Student: Which surface of the target, a bacterial single-stranded DNA-binding protein, does this 72-residue minibinder cover?

Target: MLNKIILIGRLTKDPEMRSTTSNISVTTFMLAVDRSFTNQQGEREADFIPIVTWRKLAETCARYLTKGRLVAVSGRLQVRSYEDNNGQRRYISEVVADEVQFLERNPSASQGESSPQYTPYQQNEKPASSDFIDPVEDDDELPF

Starting binder: SEFSPEEELEILRIMAEGFRDQFREIGRELARPAADEGSPSLEEELERFMRAYQEFMEAMAEAIEQLEEELS

Folding the sequences together gives this model.
């Protein structure tokens, strides 16, 4: 049966990794995925998608991902349900990631990226139109 | 299926703690005053976010509770 989800978005916070007592690494992070349209105030809203990974991928994510990084996540949708106080079935979901691809080059591109301070805002200009979606030039400087 | 029930419980607890921290961080960012406040869309976004947070944490809590009872 087919269960595949593919998302592109930015991390909202550094990932958090913990391990079980049997040494299964588990990393969680939230991905902000912009919607393809704007609201009535002309602002583009985002969906916040819970992402979980384990084992080797979890370790890689915790090591290399930081707040604000742009990534592509692919994996499967895990749906959970619960019964609320009124007896209604409610559903929530998370993504169990199989693969995470870094979509931005390291902006400093230099060694010795020291501990950065938080960068200030400078946003709102991501283009709404344009035919420049170039996934091709991104493979020369990936850390993987 | 690839984890034992005890491992699943540990994983669920790790997930619940980790996603709670993530939800709280986003909530702080959405509530932080910006230079351009007075935008009601920020309040609506925060409210939708807090509802999603509550629903996610309720589902996690129920999944943990059910597995704890099964293992006890």

Tutor: Its two helices lie across the target's beta strands and adjoining loops. Every structure and change in binding here is computed, not measured.

Student: Binder E7 hydrogen-bonds to target S22 and touches I24; binder Q22 meets target K13, F29, M30 and the D14 backbone. How does E7R+Q22E alter the interaction?

Tutor: The predicted interaction is greatly diminished, with no reliable placement of the binder. Either substitution could disrupt hydrogen bonding.

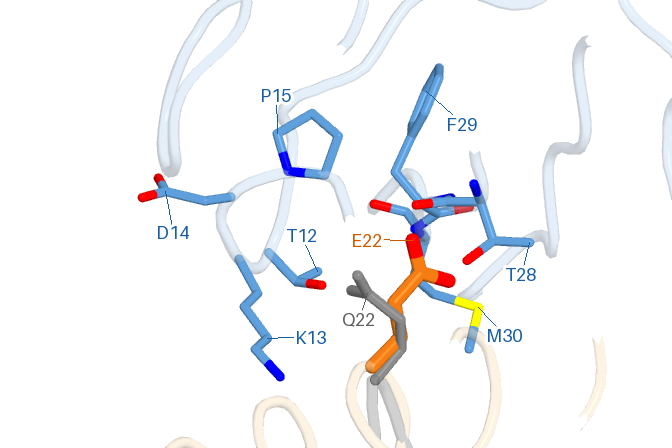
Q22E, overlaid on the earlier pose near target K13, D14 and M30, with the old side chain gray, the new orange and target residues blue. Here and below, any dashes link polar atoms that lie close in one sampled model; the text follows the consensus of the predictions, so the two can differ.

Student: Binder E10 hydrogen-bonds to target T21, and binder F19 rests on target T28, P50 and I51. Does E10K+F19V favour binding?

Tutor: It strongly disfavours predicted binding, leaving the pose uncertain. Lysine may lose the hydrogen bonds, or valine may underfill the ring's space.

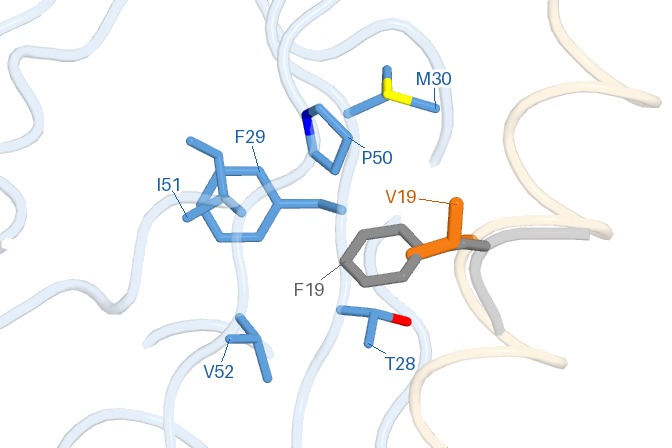
F19V, overlaid on the earlier pose near target T28, P50 and I51.

Student: Binder F3 lies against target I24, W54 and R55; binder E25 pairs with target K67. Is binding lower or higher after F3W+E25S?

Tutor: Far lower in the prediction, with no dependable pose. A crowded ring or a lost salt bridge could be responsible.

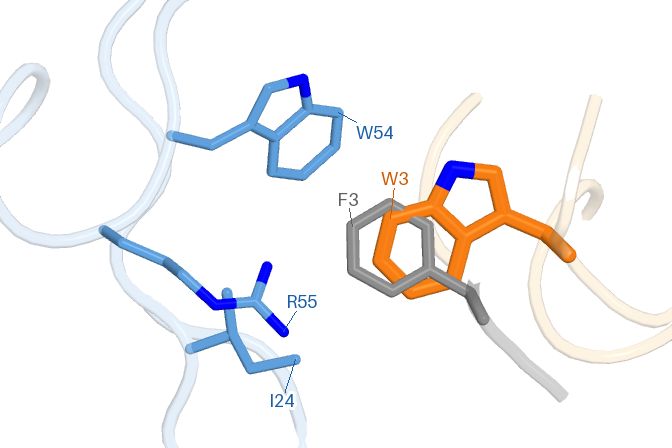
F3W beside target I24, W54 and R55.

Student: Binder E44, in the second helix, has no steady target contact. Does E44R compromise binding?

Tutor: Yes, predicted binding falls sharply and the placement becomes unclear. The contacts don't explain why.

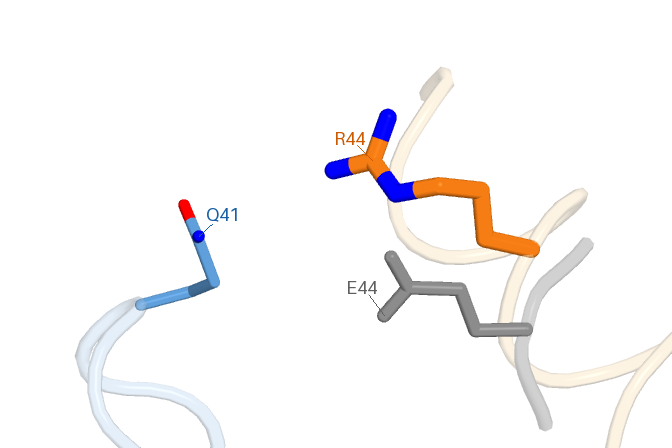
E44R near target Q41.

Student: Binder A59 touches target Y82 and I92, while binder E65 has no regular partner. What does A59G+E65R do?

Tutor: It enhances the modelled interaction and becomes the running best. G59 only grazes those residues, R65 stays free, and binder E62 loses its hydrogen bond to the target backbone, but binder M60 now reaches target I92. Removing the methyl may let the helix settle differently, though neither substitution is tested alone.

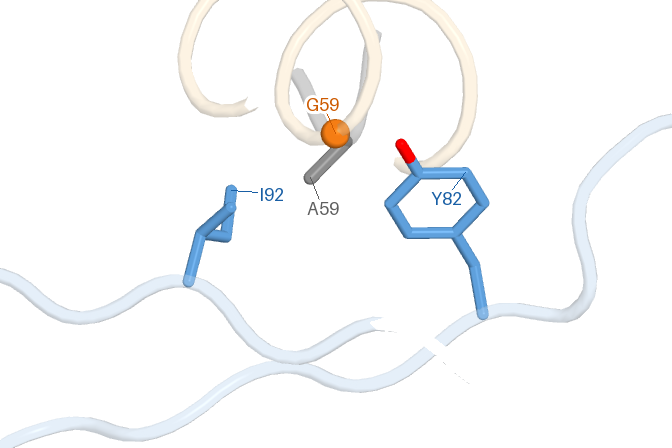
A59G beside target Y82 and I92.

Student: Binder Q22 now hydrogen-bonds to target T12 and the D14 and M30 backbones; binder P33 makes no lasting contact. Does Q22A+P33R favour binding?

Tutor: It favours predicted binding and is carried forward. A22 keeps only target M30, and R33 finds no steady partner. Replacing proline may regularise the first helix, or alanine may fit more easily, but the contacts don't settle it.

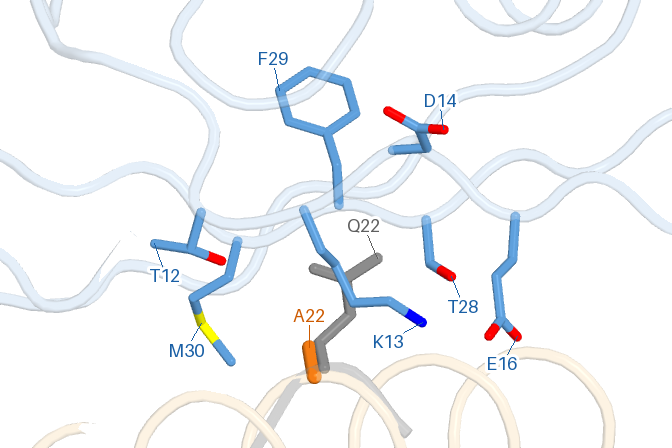
Q22A near target T12, D14 and M30.

Student: Binder E10 holds target T21, and binder M15 lies on target T28, V52 and E94. Where does E10Y+M15N leave binding?

Tutor: Much lower, as computed, without a trustworthy pose. Tyrosine may spoil the hydrogen bonds, and short, polar asparagine may cover target V52 poorly.

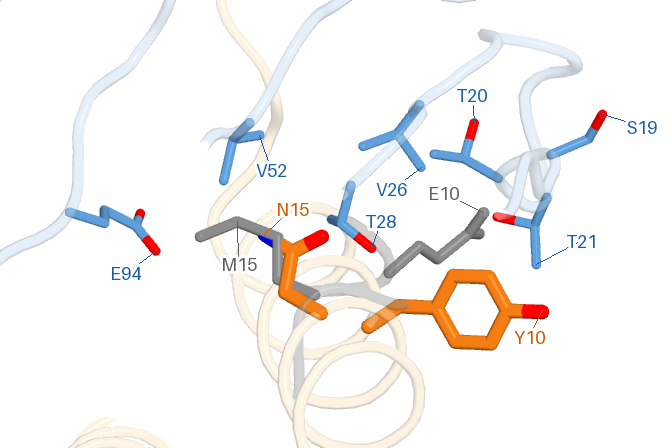
E10Y+M15N near target T21, T28, V52 and E94.

Student: Binder I14 sits against target R18, T20 and V26, while binder G59 skims target Y82 and I92. Does I14Y+G59Q compromise binding relative to the running best?

Tutor: Yes, severely in the prediction, and the pose is unresolved. Both substitutions add bulk where room may be limited.

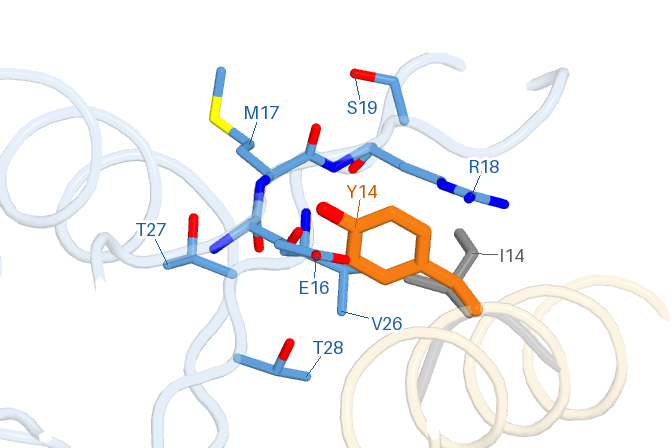
I14Y, overlaid on the earlier pose near target R18 and V26.

Student: Binder R33 has no steady partner; binder S41 touches target Q41 and hydrogen-bonds to E43. How does R33K+S41H alter the interaction?

Tutor: The predicted interaction is essentially unaltered, so the running best stays. H41 hydrogen-bonds to target N39 and E45, apparently trading one polar contact for others of similar worth.

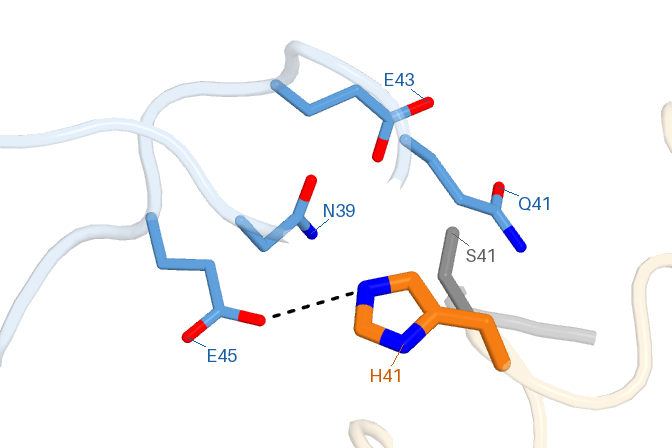
S41H among target N39, Q41, E43 and E45.

Student: Binder I14 covers target R18, T20 and V26, and binder E55 forms a salt bridge with target R90. Does I14W+E55F favour or disfavour binding?

Tutor: It heavily disfavours modelled binding, and no clear pose emerges. Tryptophan may be too large, though losing the salt bridge could contribute.

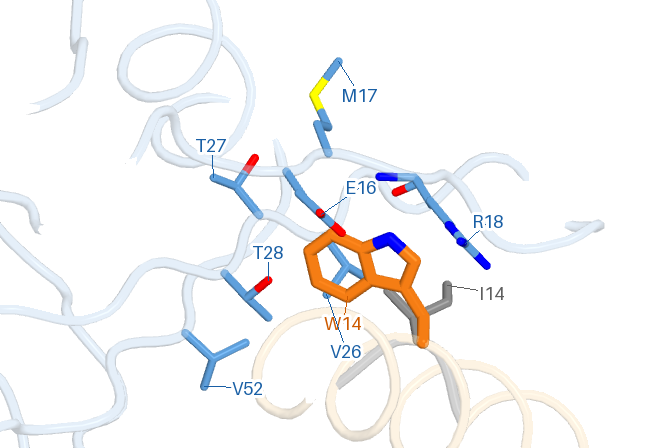
I14W, overlaid on the earlier pose near target R18 and V26.

Student: Is binding lower or higher after F19H alone, which changes the ring over target T28, P50 and I51?

Tutor: It is predicted to be lower. Histidine touches the same residues, suggesting that this patch prefers phenylalanine's larger, nonpolar ring.

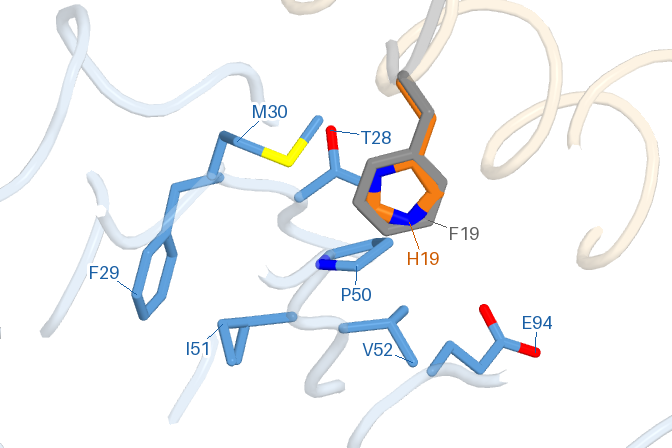
F19H against target T28, P50 and I51.

Student: Binder E29 initially paired with target K67 but has no steady contact in the running best. Does E29R compromise binding?

Tutor: No, it's a predicted improvement, and this mutant becomes the running best. R29 forms a salt bridge with target D139 and lies against L142 and F144, while binder I26 also gains target F144. Engaging the target's acidic tail probably outweighs the like charge of target K67 nearby.

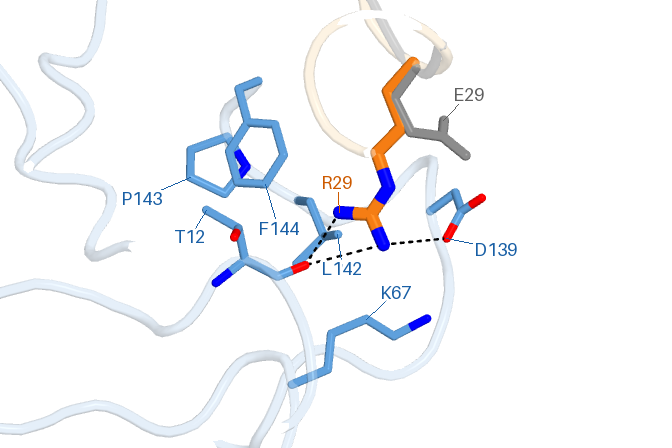
E29R near target K67, D139, L142 and F144.

Student: Binder M15 contacts target T28, V52 and E94. How does M15Q alter the interaction?

Tutor: The computed interaction is diminished. Glutamine keeps target T28 and V52 and hydrogen-bonds to E94, but binder I11 loses target W54. The new bond seems a poor exchange for methionine's hydrophobic fit.

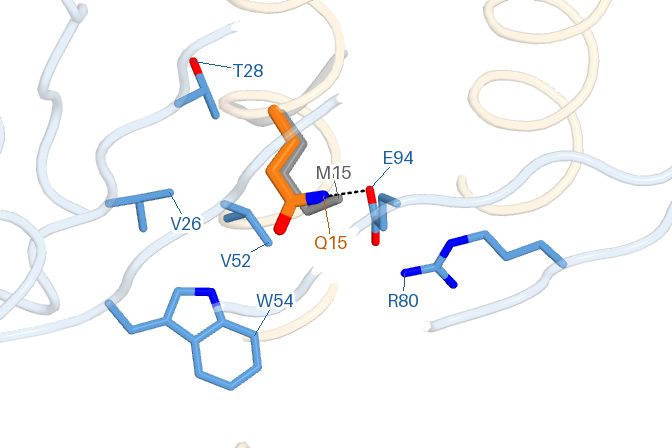
M15Q near target T28, V52, W54 and E94.

Student: Binder S4 has no stable contact, and binder E55 now makes a backbone hydrogen bond to target Y82. Does S4T+E55V favour or disfavour binding?

Tutor: Neither, by prediction, so it isn't kept. Valine adds packing against target Y82 and retains the bond, presumably because that needs no particular side chain.

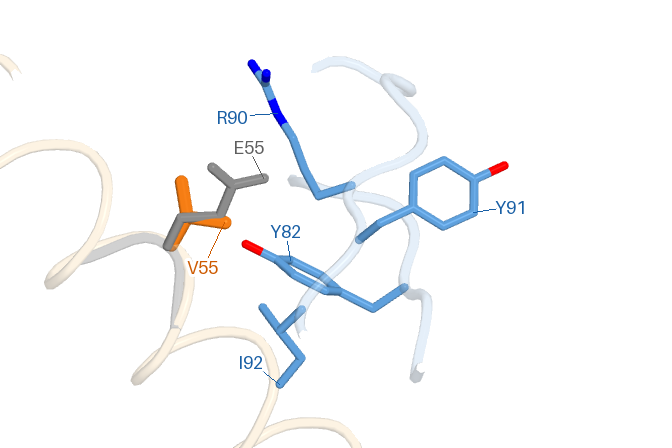
E55V beside target Y82 and R90.

Student: Binder S41 now just brushes target Q41 and E43. Is binding lower or higher after S41T+E55V, with the same change beside target Y82?

Tutor: Predicted binding is essentially the same, and the running best stands. T41 leans on target E43 and V55 on target Y82, apparently adding little.

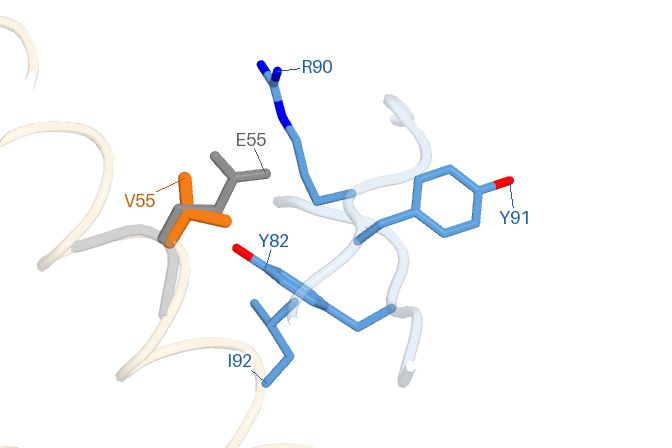
E55V near target Y82, R90 and I92.

Student: Binder E45 sits close to the target's own E45, and binder F56 covers target P50 and I92. Does E45Q+F56H compromise binding?

Tutor: No, it's expected to match the running best, and isn't adopted. Glutamine removes the like-charge pairing and histidine keeps the ring's contacts, while binder I26 loses target F144. Small effects may cancel.

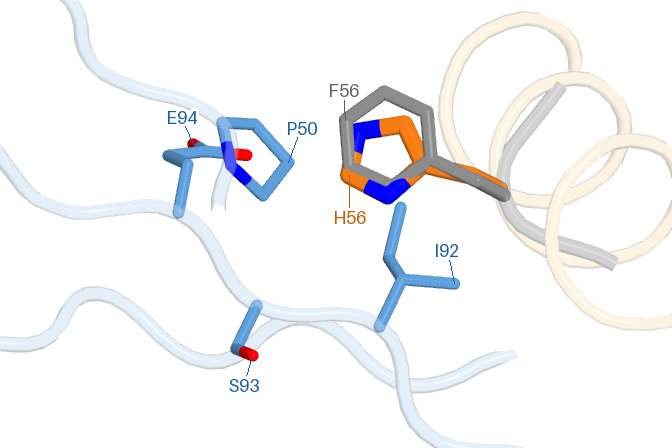
F56H against target P50 and I92.

Student: Binder I14 touches target R18 and V26; binder F19 touches target T28, P50 and I51. What does I14E+F19W do to the interaction?

Tutor: It is greatly diminished in the prediction. W19 spreads onto target F29, M30 and V52, but E14 leaves target V26, and hydrogen bonds around target T21 and S22 rearrange. The bulkier ring or the new charge may displace the helix.

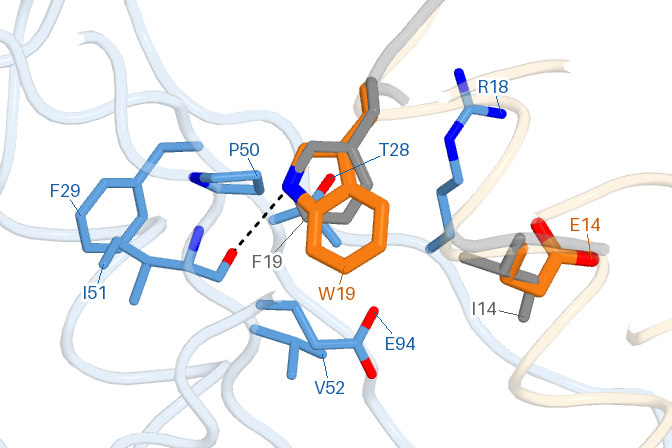
I14E+F19W near target R18, T28, P50 and V52.

Student: Binder F56 and M60 both meet target I92, and F56 also meets target P50. Does F56H+M60L favour or disfavour binding?

Tutor: Neither, as modelled, so it isn't retained. Both replacements keep those contacts, suggesting a fairly tolerant patch.

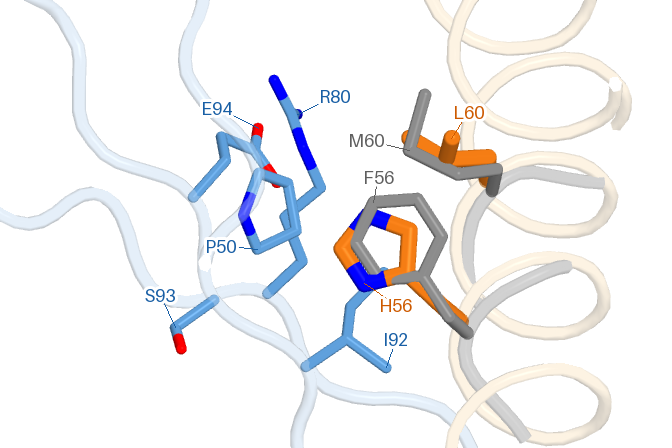
F56H+M60L beside target P50 and I92.

Student: Which design is best overall?

Tutor: The one carrying Q22A+E29R+P33R+A59G+E65R. Its predicted binding is far better than the starting design's, with a confidently modelled interface in which binder R33 also touches target F144.

Its sequence: SEFSPEEELEILRIMAEGFRDAFREIGRRLARRAADEGSPSLEEELERFMRAYQEFMEGMAEAIRQLEEELS

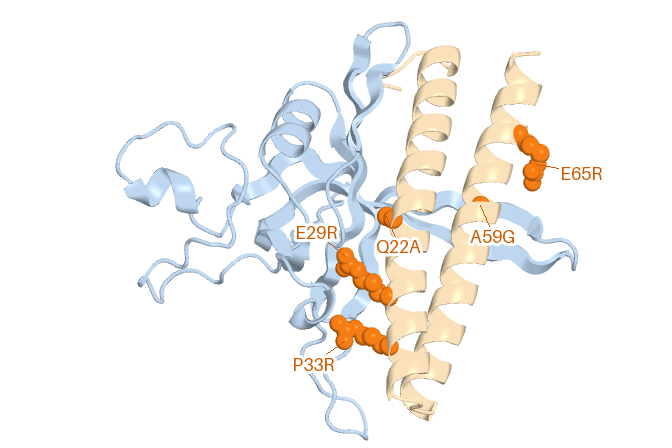
The final complex, with the target pale blue, the binder pale orange and substituted side chains as orange spheres.

Student: So what does this target want from a binder?

Tutor: The predictions favour a hydrophobic face on the first helix: phenylalanine at 19 over target T28, P50 and I51, methionine at 15 over target V52, and probably a compact nonpolar residue at 14 beside target V26. They also favour arginine at 29 for the target's tail. Small residues at 22 and 59 and arginines at 33 and 65 are supported only as pairs of substitutions, while binder positions 41, 55, 56 and 60 accept some variation.

They disfavour polar replacements at 15 and 19, and arginine at 44. Mutants with bulk or charge at 14, or changes to binder F3, E7 or E10, also fare badly. Each has another substitution too, so keeping those residues is a precaution.